Recognition of a UPF0235 protein by a helical minibinder

The target was the UPF0235 protein A2X36_14410 from unclassified Elusimicrobiota, or possibly one domain of it. Its binding site combined a set of strands, where hydrophobic side chains lay among charged ones, with a proline-containing loop at the N-terminus. The binder was a helical protein of 94 residues. All structures and outcomes described here were computed, and none rests on a measured affinity.

Target sequence: MTGVPPRIEAAVFLKLRVHPGSKKDSIAKTGPDRYEISVRAPAENGRANAACLDLLGRELGVPPRSIRLIKGGKSPSKIVEVLQR

Starting binder sequence: SREERLYRRVLNMSNFMGEKVEKGEMDIELGSELIDLIAEIKKAVKSLQKLEFIRMGLDELLRKARAAGMKKLEKKLEKVKKALNKLIAEAKAQ

Modelled complex:
């Protein structure tokens, strides 16, 4: 059966380099679809990940719930999917 | 559902990669992630129609990668397509 494909949601995929336990929160675009992010939050218990998604969300103008971690949950090198509505 | 979320993510990733390829931008790490996602597709996506839609998206991305001369991405996408064709053949044999 040949059907019409469903609409594809607007989504982008970003690569992040994250530095937990930093003295200052900061974010910089370092290339196409690449960001370097420093957060004061420590790496433990997902706190750096949560702080990272908050900072990225503010940088991109999207709620953090629109940003989904795809890879690198315990790694400084992460890939996220950002859903744009 | 896990099937719907995974299906949509693969379509989203293929589309995003296609747009970057058209701009001459290529991220080989996403090609590797797509390979990993196809392994998850084997476990979670049973719908032949969804598998065929995924293949349509991959065929378009592969066409763009070839036109752009992106050999490393082309190789990864051919690996993805080979795995997907096997899943489709298995689904049709049911």
């Amino acid at each position: 059966m040949t059907g019409v494909p469903p609409r594809i949601e607007a989504a982008v995929f970003l690569k992040l380099r994250v530095h937990p336990g930093s003295k200052k929160d900061s974010i910089a675009k370092t290339g196409p679809d690449r960001y370097e992010i420093s957060v004061r939050a420590p790496a433990e218990n997902g706190r750096a990940n949560a702080a990272c998604l908050d900072l990225l969300g503010r940088e991109l103008g999207v709620p953090p719930r629109s940003i989904r971690l795809i890879k690198g949950g315990k790694s400084p090198s992460k890939i996220v999917e950002v859903l744009q509505r | 559902s896990r099937e719907e979320r995974l299906y949509r993510r693969v379509l989203n990733m293929s589309n995003f990669m296609g747009e970057k390829v058209e701009k001459g931008e290529m991220d080989i790490e996403l090609g590797s992630e797509l390979i990993d996602l196809i392994a998850e597709i084997k476990k979670a996506v049973k719908s032949l129609q969804k598998l065929e839609f995924i293949r349509m998206g991959l065929d378009e991305l592969l066409r763009k990668a070839r036109a752009a001369g992106m050999k490393k991405l082309e190789k990864k996408l051919e690996k993805v397509k080979k795995a997907l064709n096997k899943l489709i053949a298995e689904a049709k044999a049911q």

In the starting model, binder helix 1 lay across target Ala11, Val12 and Phe13. Helix 2 presented acidic side chains to target Lys15, Arg34 and Lys71, and helix 3 met the N-terminal loop. Each design below was made from, and compared with, the best design up to that point, called the parent.

1. The double mutation S47D/E52K was strongly disfavored by the calculation. In the parent, binder Ser47 sat in a loop without lasting target contact, and Glu52 in helix 3 only grazed target Met1. The variant could not be placed reliably on the target, a result that such sparse contacts did not explain. The starting design remained the parent.

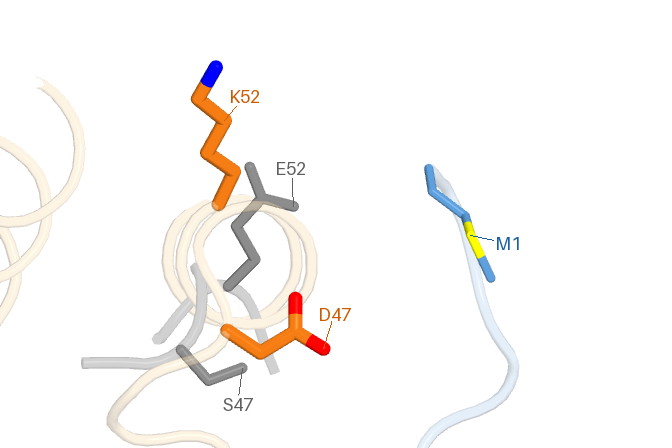
S47D/E52K is overlaid on the parent's pose near target Met1, with old side chains in gray, new ones in orange and target residues in blue. These views use one predicted model apiece and draw its polar contacts as dashes; the text follows the consensus of the predictions, so the two can differ.

2. R8H was predicted to diminish binding greatly and was discarded. Binder Arg8, in helix 1, made only marginal contact with target Glu9, and the histidine variant had no well-defined binding mode. Histidine is shorter and mostly uncharged, so an attraction to the glutamate or some helix stability may have been lost.

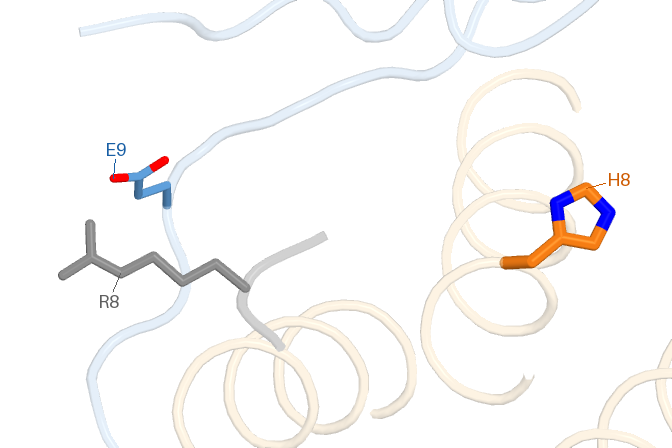
R8H is superimposed on the parent's pose beside target Glu9.

3. At the same position, R8Y was also heavily disfavored and was dropped. With a neutral aromatic ring replacing the arginine near target Glu9, the arrangement of the complex again became uncertain. Both results were consistent with a preference for a flexible cation here, although the faint original contact was thin evidence for it.

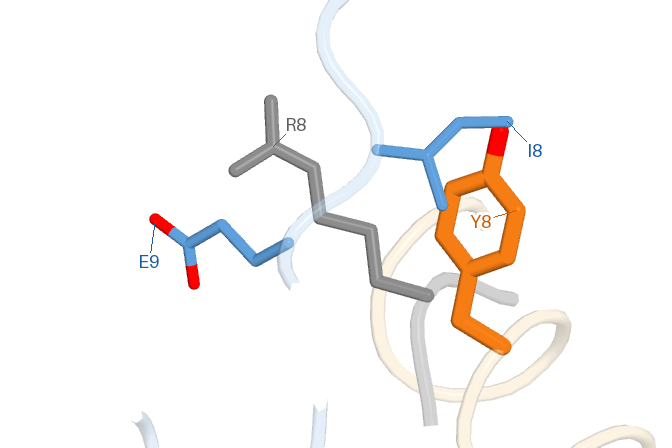
R8Y is shown with target Ile8 and Glu9.

4. E29Q/F53K was predicted to diminish binding sharply, leaving the parent unchanged. Binder Glu29 in helix 2 had formed salt bridges with target Lys15 and Arg34, while Phe53 in helix 3 had rested against target Gly3, Val4, Pro5 and Pro6. The variant gave no dependable model of the complex. Neutralizing the acid or exchanging the ring for a charged chain could each have been responsible.

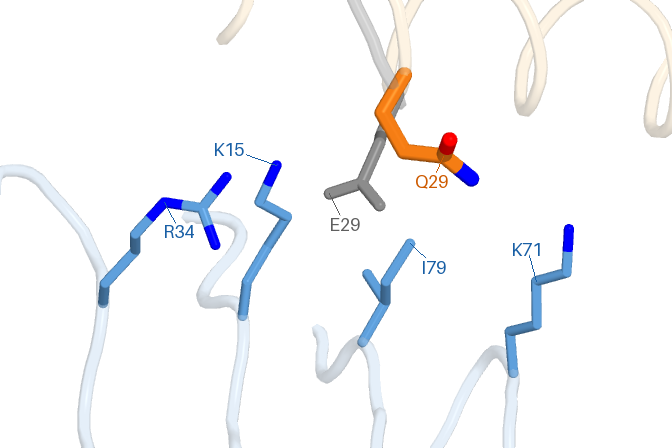
E29Q is laid onto the parent's pose among target Lys15, Arg34, Lys71 and Ile79.

5. The calculation strongly disfavored E29K/L30F, and it was not kept. In helix 2, a positive charge replaced the partner of target Lys15 and Arg34, and a larger ring replaced the leucine that had touched target Phe13. No trustworthy placement emerged. Charge repulsion and crowding were both plausible causes, but their effects could not be separated.

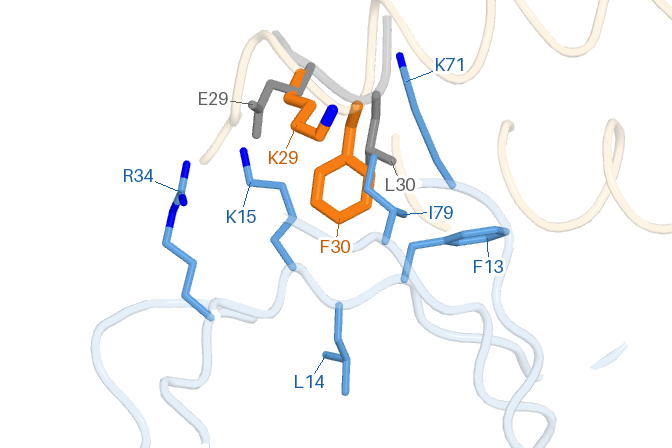
E29K/L30F is overlaid on the parent's pose near target Phe13, Lys15 and Arg34.

6. D27E/E33R was predicted to diminish binding by a wide margin and was set aside. Binder Asp27, in a loop, had paired with target Lys15, and Glu33 in helix 2 had contacted target Ile70 and formed a salt bridge with Lys71. The variant's position on the target was unresolved. Reversing a charge beside a lysine was chemically the harsher change, though lengthening the loop acid may also have mattered.

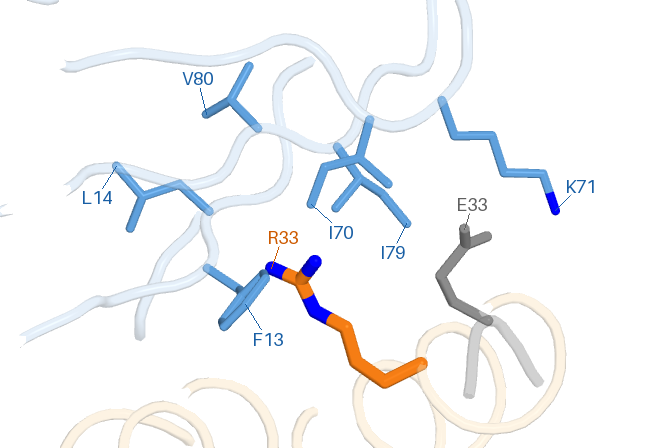
E33R is superimposed on the parent's pose near target Ile70, Lys71 and Ile79.

7. R9E/E29D was heavily disfavored, so the parent stood. Binder Arg9 in helix 1 had leaned on target Ile70 and paired with Glu81, despite the nearby positive charge of target Arg68. The variant could not be docked with confidence. Glutamate at position 9 might have repelled target Glu81, and the shorter acid at position 29 might have reached target Lys15 and Arg34 less well.

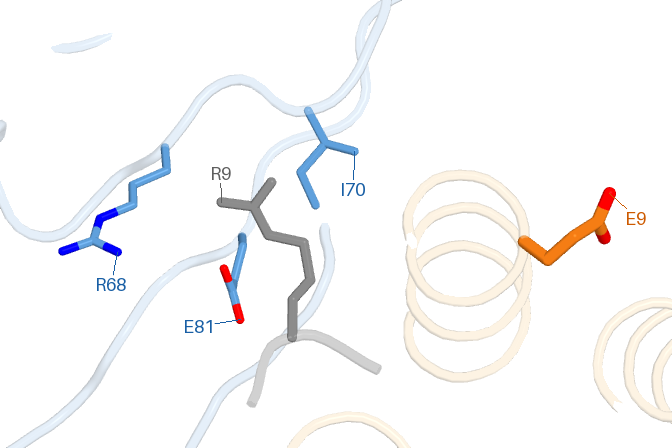
R9E is laid onto the parent's pose beside target Arg68, Ile70 and Glu81.

8. M13L was predicted to diminish binding greatly and was rejected. Binder Met13 in helix 1 had lain against target Phe13, and with leucine there was no settled binding geometry. Both side chains are hydrophobic, so shape was the likelier issue: flexible, unbranched methionine may fit against the ring in a way that branched leucine cannot.

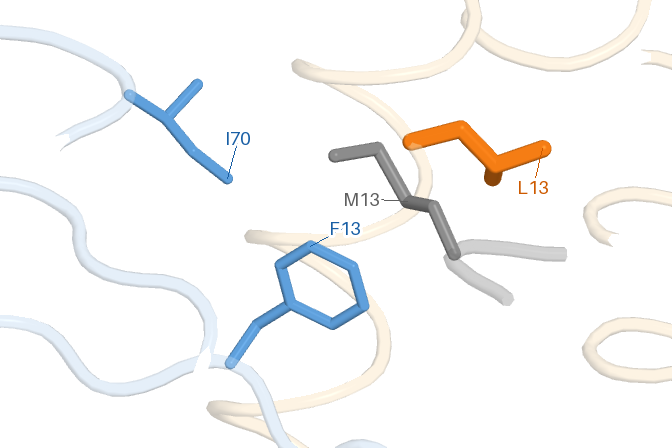
M13L is overlaid on the parent's pose with target Phe13 and Ile70.

9. L11T was strongly disfavored by the calculation and went no further. Binder Leu11 in helix 1 had only brushed target Pro6 and Ile8, yet the variant lacked a reliable placement. Those contacts hardly accounted for so large an effect. Threonine, which is smaller, more polar and less suited to helices, may have disturbed the binder itself.

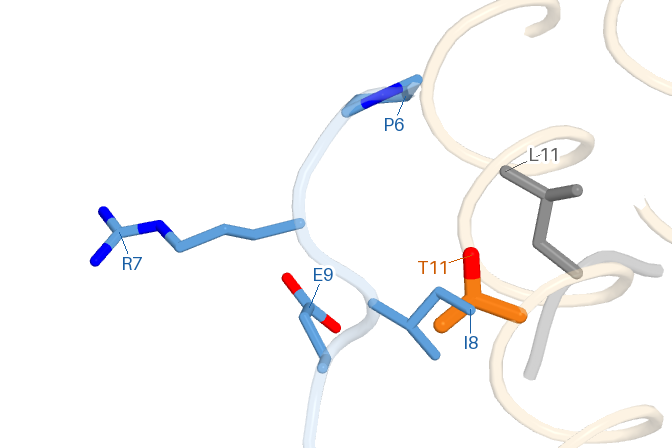
L11T is superimposed on the parent's pose near target Pro6, Arg7, Ile8 and Glu9.

10. N12R was predicted to boost binding greatly, and this design became the parent. Binder Asn12 in helix 1 had touched target Ala11 and Phe13 and made hydrogen bonds to Glu81 and the backbone of Glu9. Arginine kept the nonpolar contacts, extended them to target Ile8 and Leu83, and formed salt bridges with both glutamates. A long aliphatic stem with a charged tip apparently suited this hydrophobic patch bordered by acids. The gain came despite lost contacts between binder Asn15 and target Ile8, and between binder Glu33 and target Ile70.

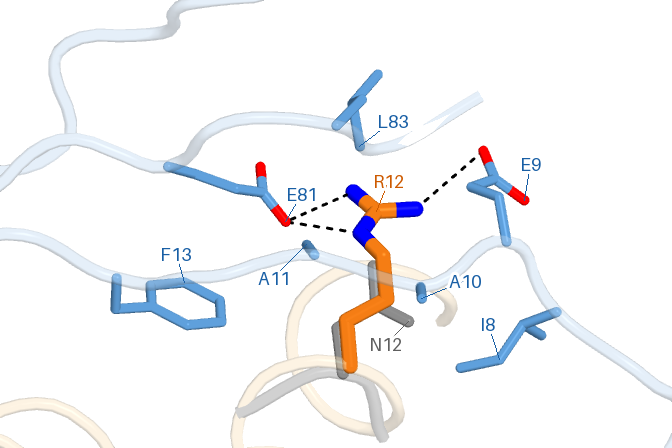
N12R is shown among target Ile8, Glu9, Ala11, Phe13, Glu81 and Leu83.

11. Against the new parent, L11F/F53S was heavily disfavored and was discarded. Binder Leu11 now sat against target Ile8, while Phe53 still covered the target loop from Gly3 to Pro6. The variant yielded no credible arrangement of the two chains. Serine would have offered the loop little surface, and phenylalanine may have been too bulky at position 11, but neither mutation was tested alone.

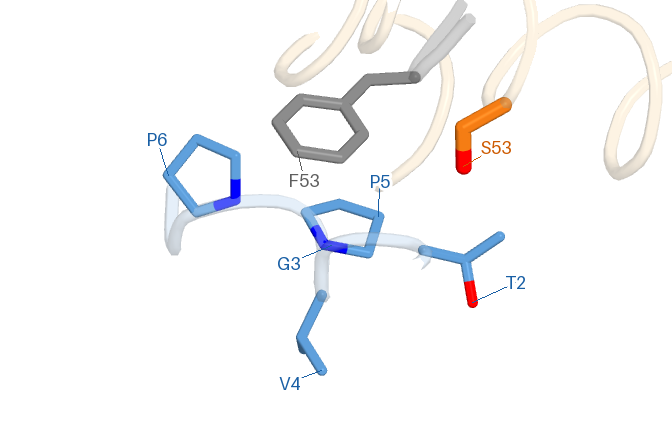
F53S is laid onto the parent's pose beside target Gly3, Val4, Pro5 and Pro6.

12. L11M/K20F was predicted to diminish binding sharply and was not retained. These helix 1 mutations altered the side chain next to target Ile8 and removed the lysine that paired with target Asp33. The binding mode became uncertain. Loss of the salt bridge was a reasonable explanation, although a contribution from methionine could not be excluded.

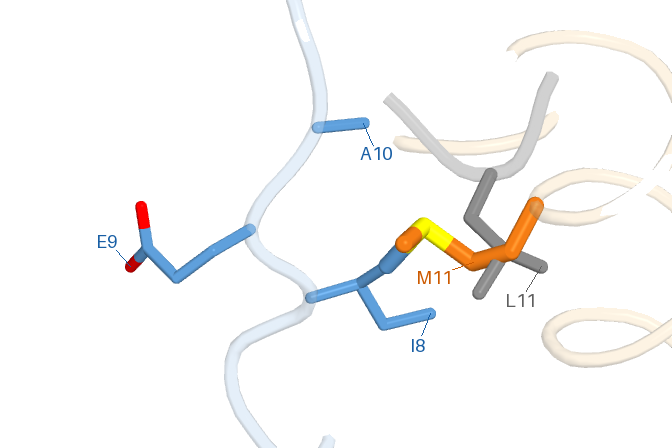
L11M is shown with target Ile8, Glu9 and Ala10.

13. The calculation disfavored R12L, and binder Arg12 stayed. Leucine still touched target Ile8, Ala11 and Phe13 and added Ala10, but it gave up the contact with Leu83 and the salt bridges to Glu9 and Glu81. Hydrophobic contact thus seemed enough to hold the binder in place, while the charge and reach of arginine probably supplied its advantage.

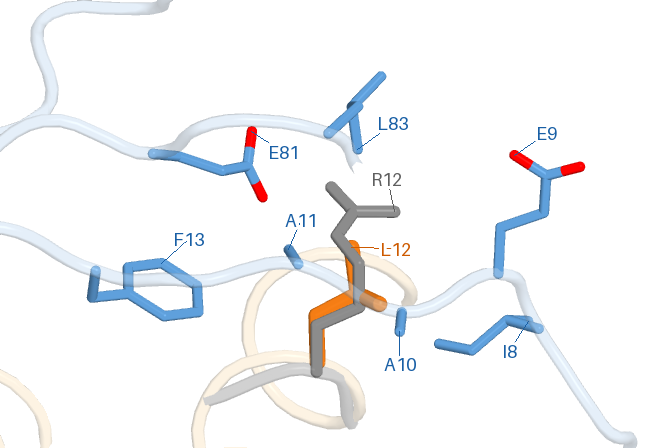
R12L is shown among target Ile8, Glu9, Ala10, Ala11, Phe13 and Glu81.

14. F16Y was favored by the calculation and joined N12R in the parent. Binder Phe16 in helix 1 had lain against target Val12, Phe13 and Asp33. Tyrosine preserved the packing with Val12 and Phe13 and made hydrogen bonds to Asp33 and the Phe13 backbone. The benefit plausibly came from placing a hydroxyl where polar partners already bordered the ring. Nearby, binder Asp27 replaced Glu25 as the like charge close to target Asp33.

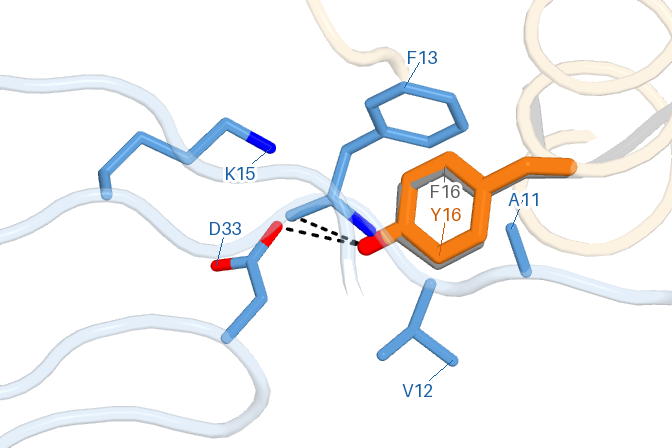
F16Y is shown with target Val12, Phe13 and Asp33.

15. F53I was predicted to diminish binding and was dropped. Whereas binder Phe53 had spanned target Gly3 through Pro6, isoleucine reached only Pro6. A new contact between binder Leu30 and target Ile79 evidently did not compensate. Aromatic faces stack well against prolines and exposed backbone, which suggested that this loop needed a broad, flat partner as well as a hydrophobic one.

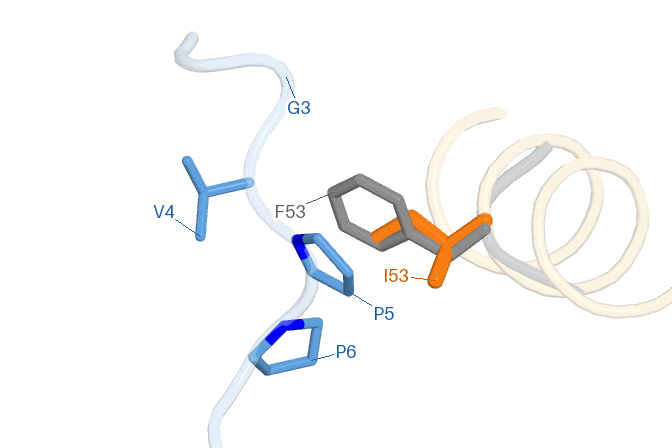
F53I is shown beside target Gly3, Val4, Pro5 and Pro6.

16. Y16F/I41N was predicted to boost binding and gave the next parent. Restoring binder Phe16 removed the tyrosine's hydrogen bonds and left the ring against target Val12, Phe13 and Asp33. Position 41, in helix 2, had no persistent target contact before or after. Elsewhere, binder Asp27 switched from target Lys15 to Arg34, binder Glu33 gained a salt bridge to Lys15, and binder Leu30 moved from target Phe13 to Ile79. This design differed from design 10 only by I41N and surpassed it, so the advance over that design belonged to Asn41. Its action was presumably indirect, perhaps through a shift in the seating of helix 2.

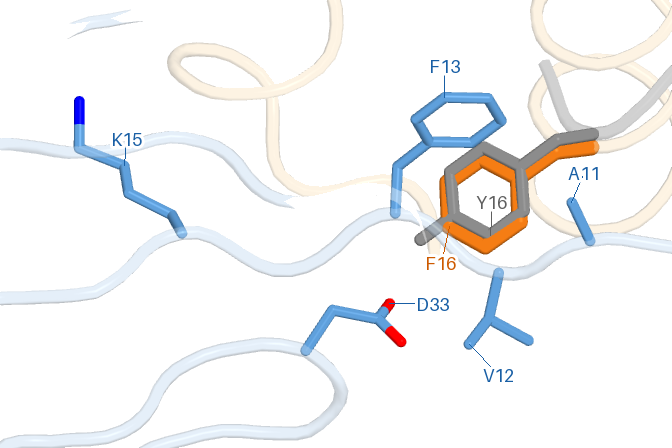
Y16F is shown with target Val12, Phe13, Lys15 and Asp33.

17. F53Y was strongly disfavored, and binder Phe53 was kept. Tyrosine retained contact with target Val4, Pro5 and Pro6 and made a hydrogen bond to the Val4 backbone, but it lost Gly3. Binder Asp27 also returned from target Arg34 to Lys15, while binder Leu30 lost target Ile79 and binder Glu33 lost target Lys15. Accommodating the hydroxyl may have shifted the binder at a cost greater than the hydrogen bond repaid.

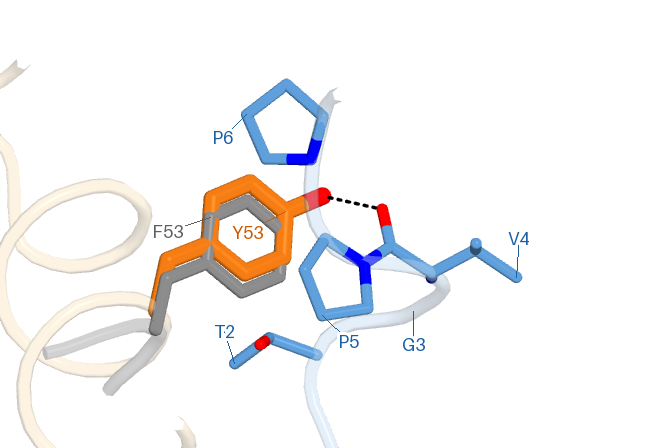
F53Y is shown beside target Thr2, Gly3, Val4, Pro5 and Pro6.

18. R9H was predicted to diminish binding greatly and was not adopted. Histidine maintained contact with target Ile70 and added Phe13, but a hydrogen bond replaced the salt bridge to Glu81. Binder Arg12 came close to the like charge of target Arg68, binder Asp27 traded target Arg34 for Lys15, and binder Glu33 lost target Lys15 and Ile79. Consistent with design 7, position 9 appeared to need a long, positively charged side chain.

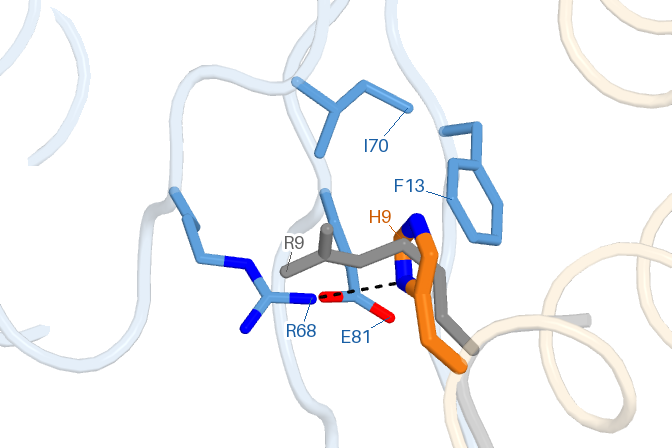
R9H is shown among target Phe13, Arg68, Ile70 and Glu81.

19. E52K left predicted binding essentially unchanged, and the parent was retained. Binder Glu52 had touched target Thr2, whereas lysine made no lasting contact, and binder Arg9 came near target Arg68. The Thr2 contact therefore seemed dispensable. This result cast suspicion on S47D in design 1, although the different parents prevented a firm assignment.

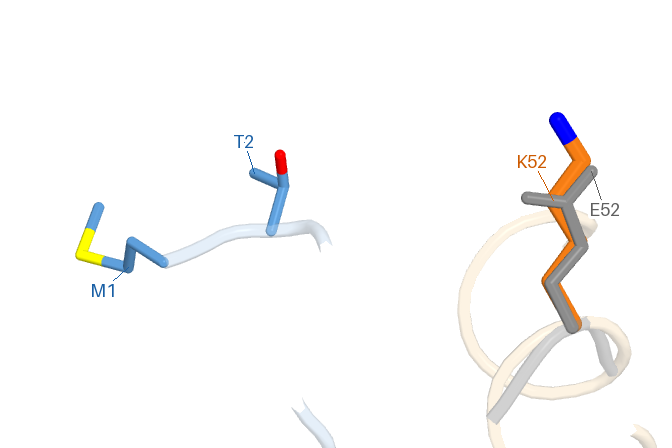
E52K is shown with target Met1 and Thr2.

The best design overall was design 16, which the calculation favored strongly over the start and modelled with a confident interface. Because position 16 had returned to phenylalanine, its net mutations were N12R/I41N.

Final binder sequence: SREERLYRRVLRMSNFMGEKVEKGEMDIELGSELIDLIAENKKAVKSLQKLEFIRMGLDELLRKARAAGMKKLEKKLEKVKKALNKLIAEAKAQ

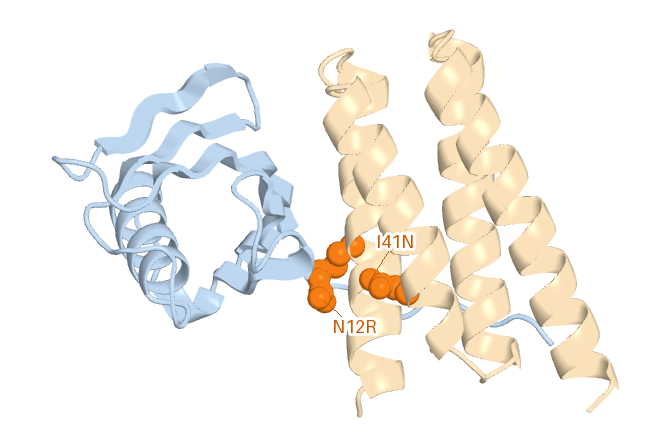
The final complex is shown with the target in pale blue, the binder in pale orange and the side chains of N12R/I41N as orange spheres.

For this target, the predictions favored a helix 1 that combined hydrophobic coverage with matched charges. Binder Arg12 was the clearest case, lying across target Ile8, Ala11, Phe13 and Leu83 while pairing with Glu9 and Glu81. Binder Arg9 also paired with Glu81, and binder Lys20 with target Asp33. Flexible Met13 and an aromatic ring at binder position 16 covered target Phe13, while binder Arg8 and Leu11 met target Ile8. Tyrosine at 16 was favored alongside Ile41 but was never tried with Asn41, which helped without touching the target steadily. Beyond helix 1, the favored design presented the acids Asp27, Glu29 and Glu33 to the target's basic patch of Lys15, Arg34 and Lys71, and laid Phe53 against the N-terminal prolines.

The calculations argued against replacing the binder's arginines at 8, 9 and 12, and against threonine at 11 or leucine at 13. Every replacement tried for Phe53 was disfavored, even tyrosine. Designs that neutralized or reversed the acids at 29 or 33 were disfavored too, although each carried a second mutation, so that warning is less certain.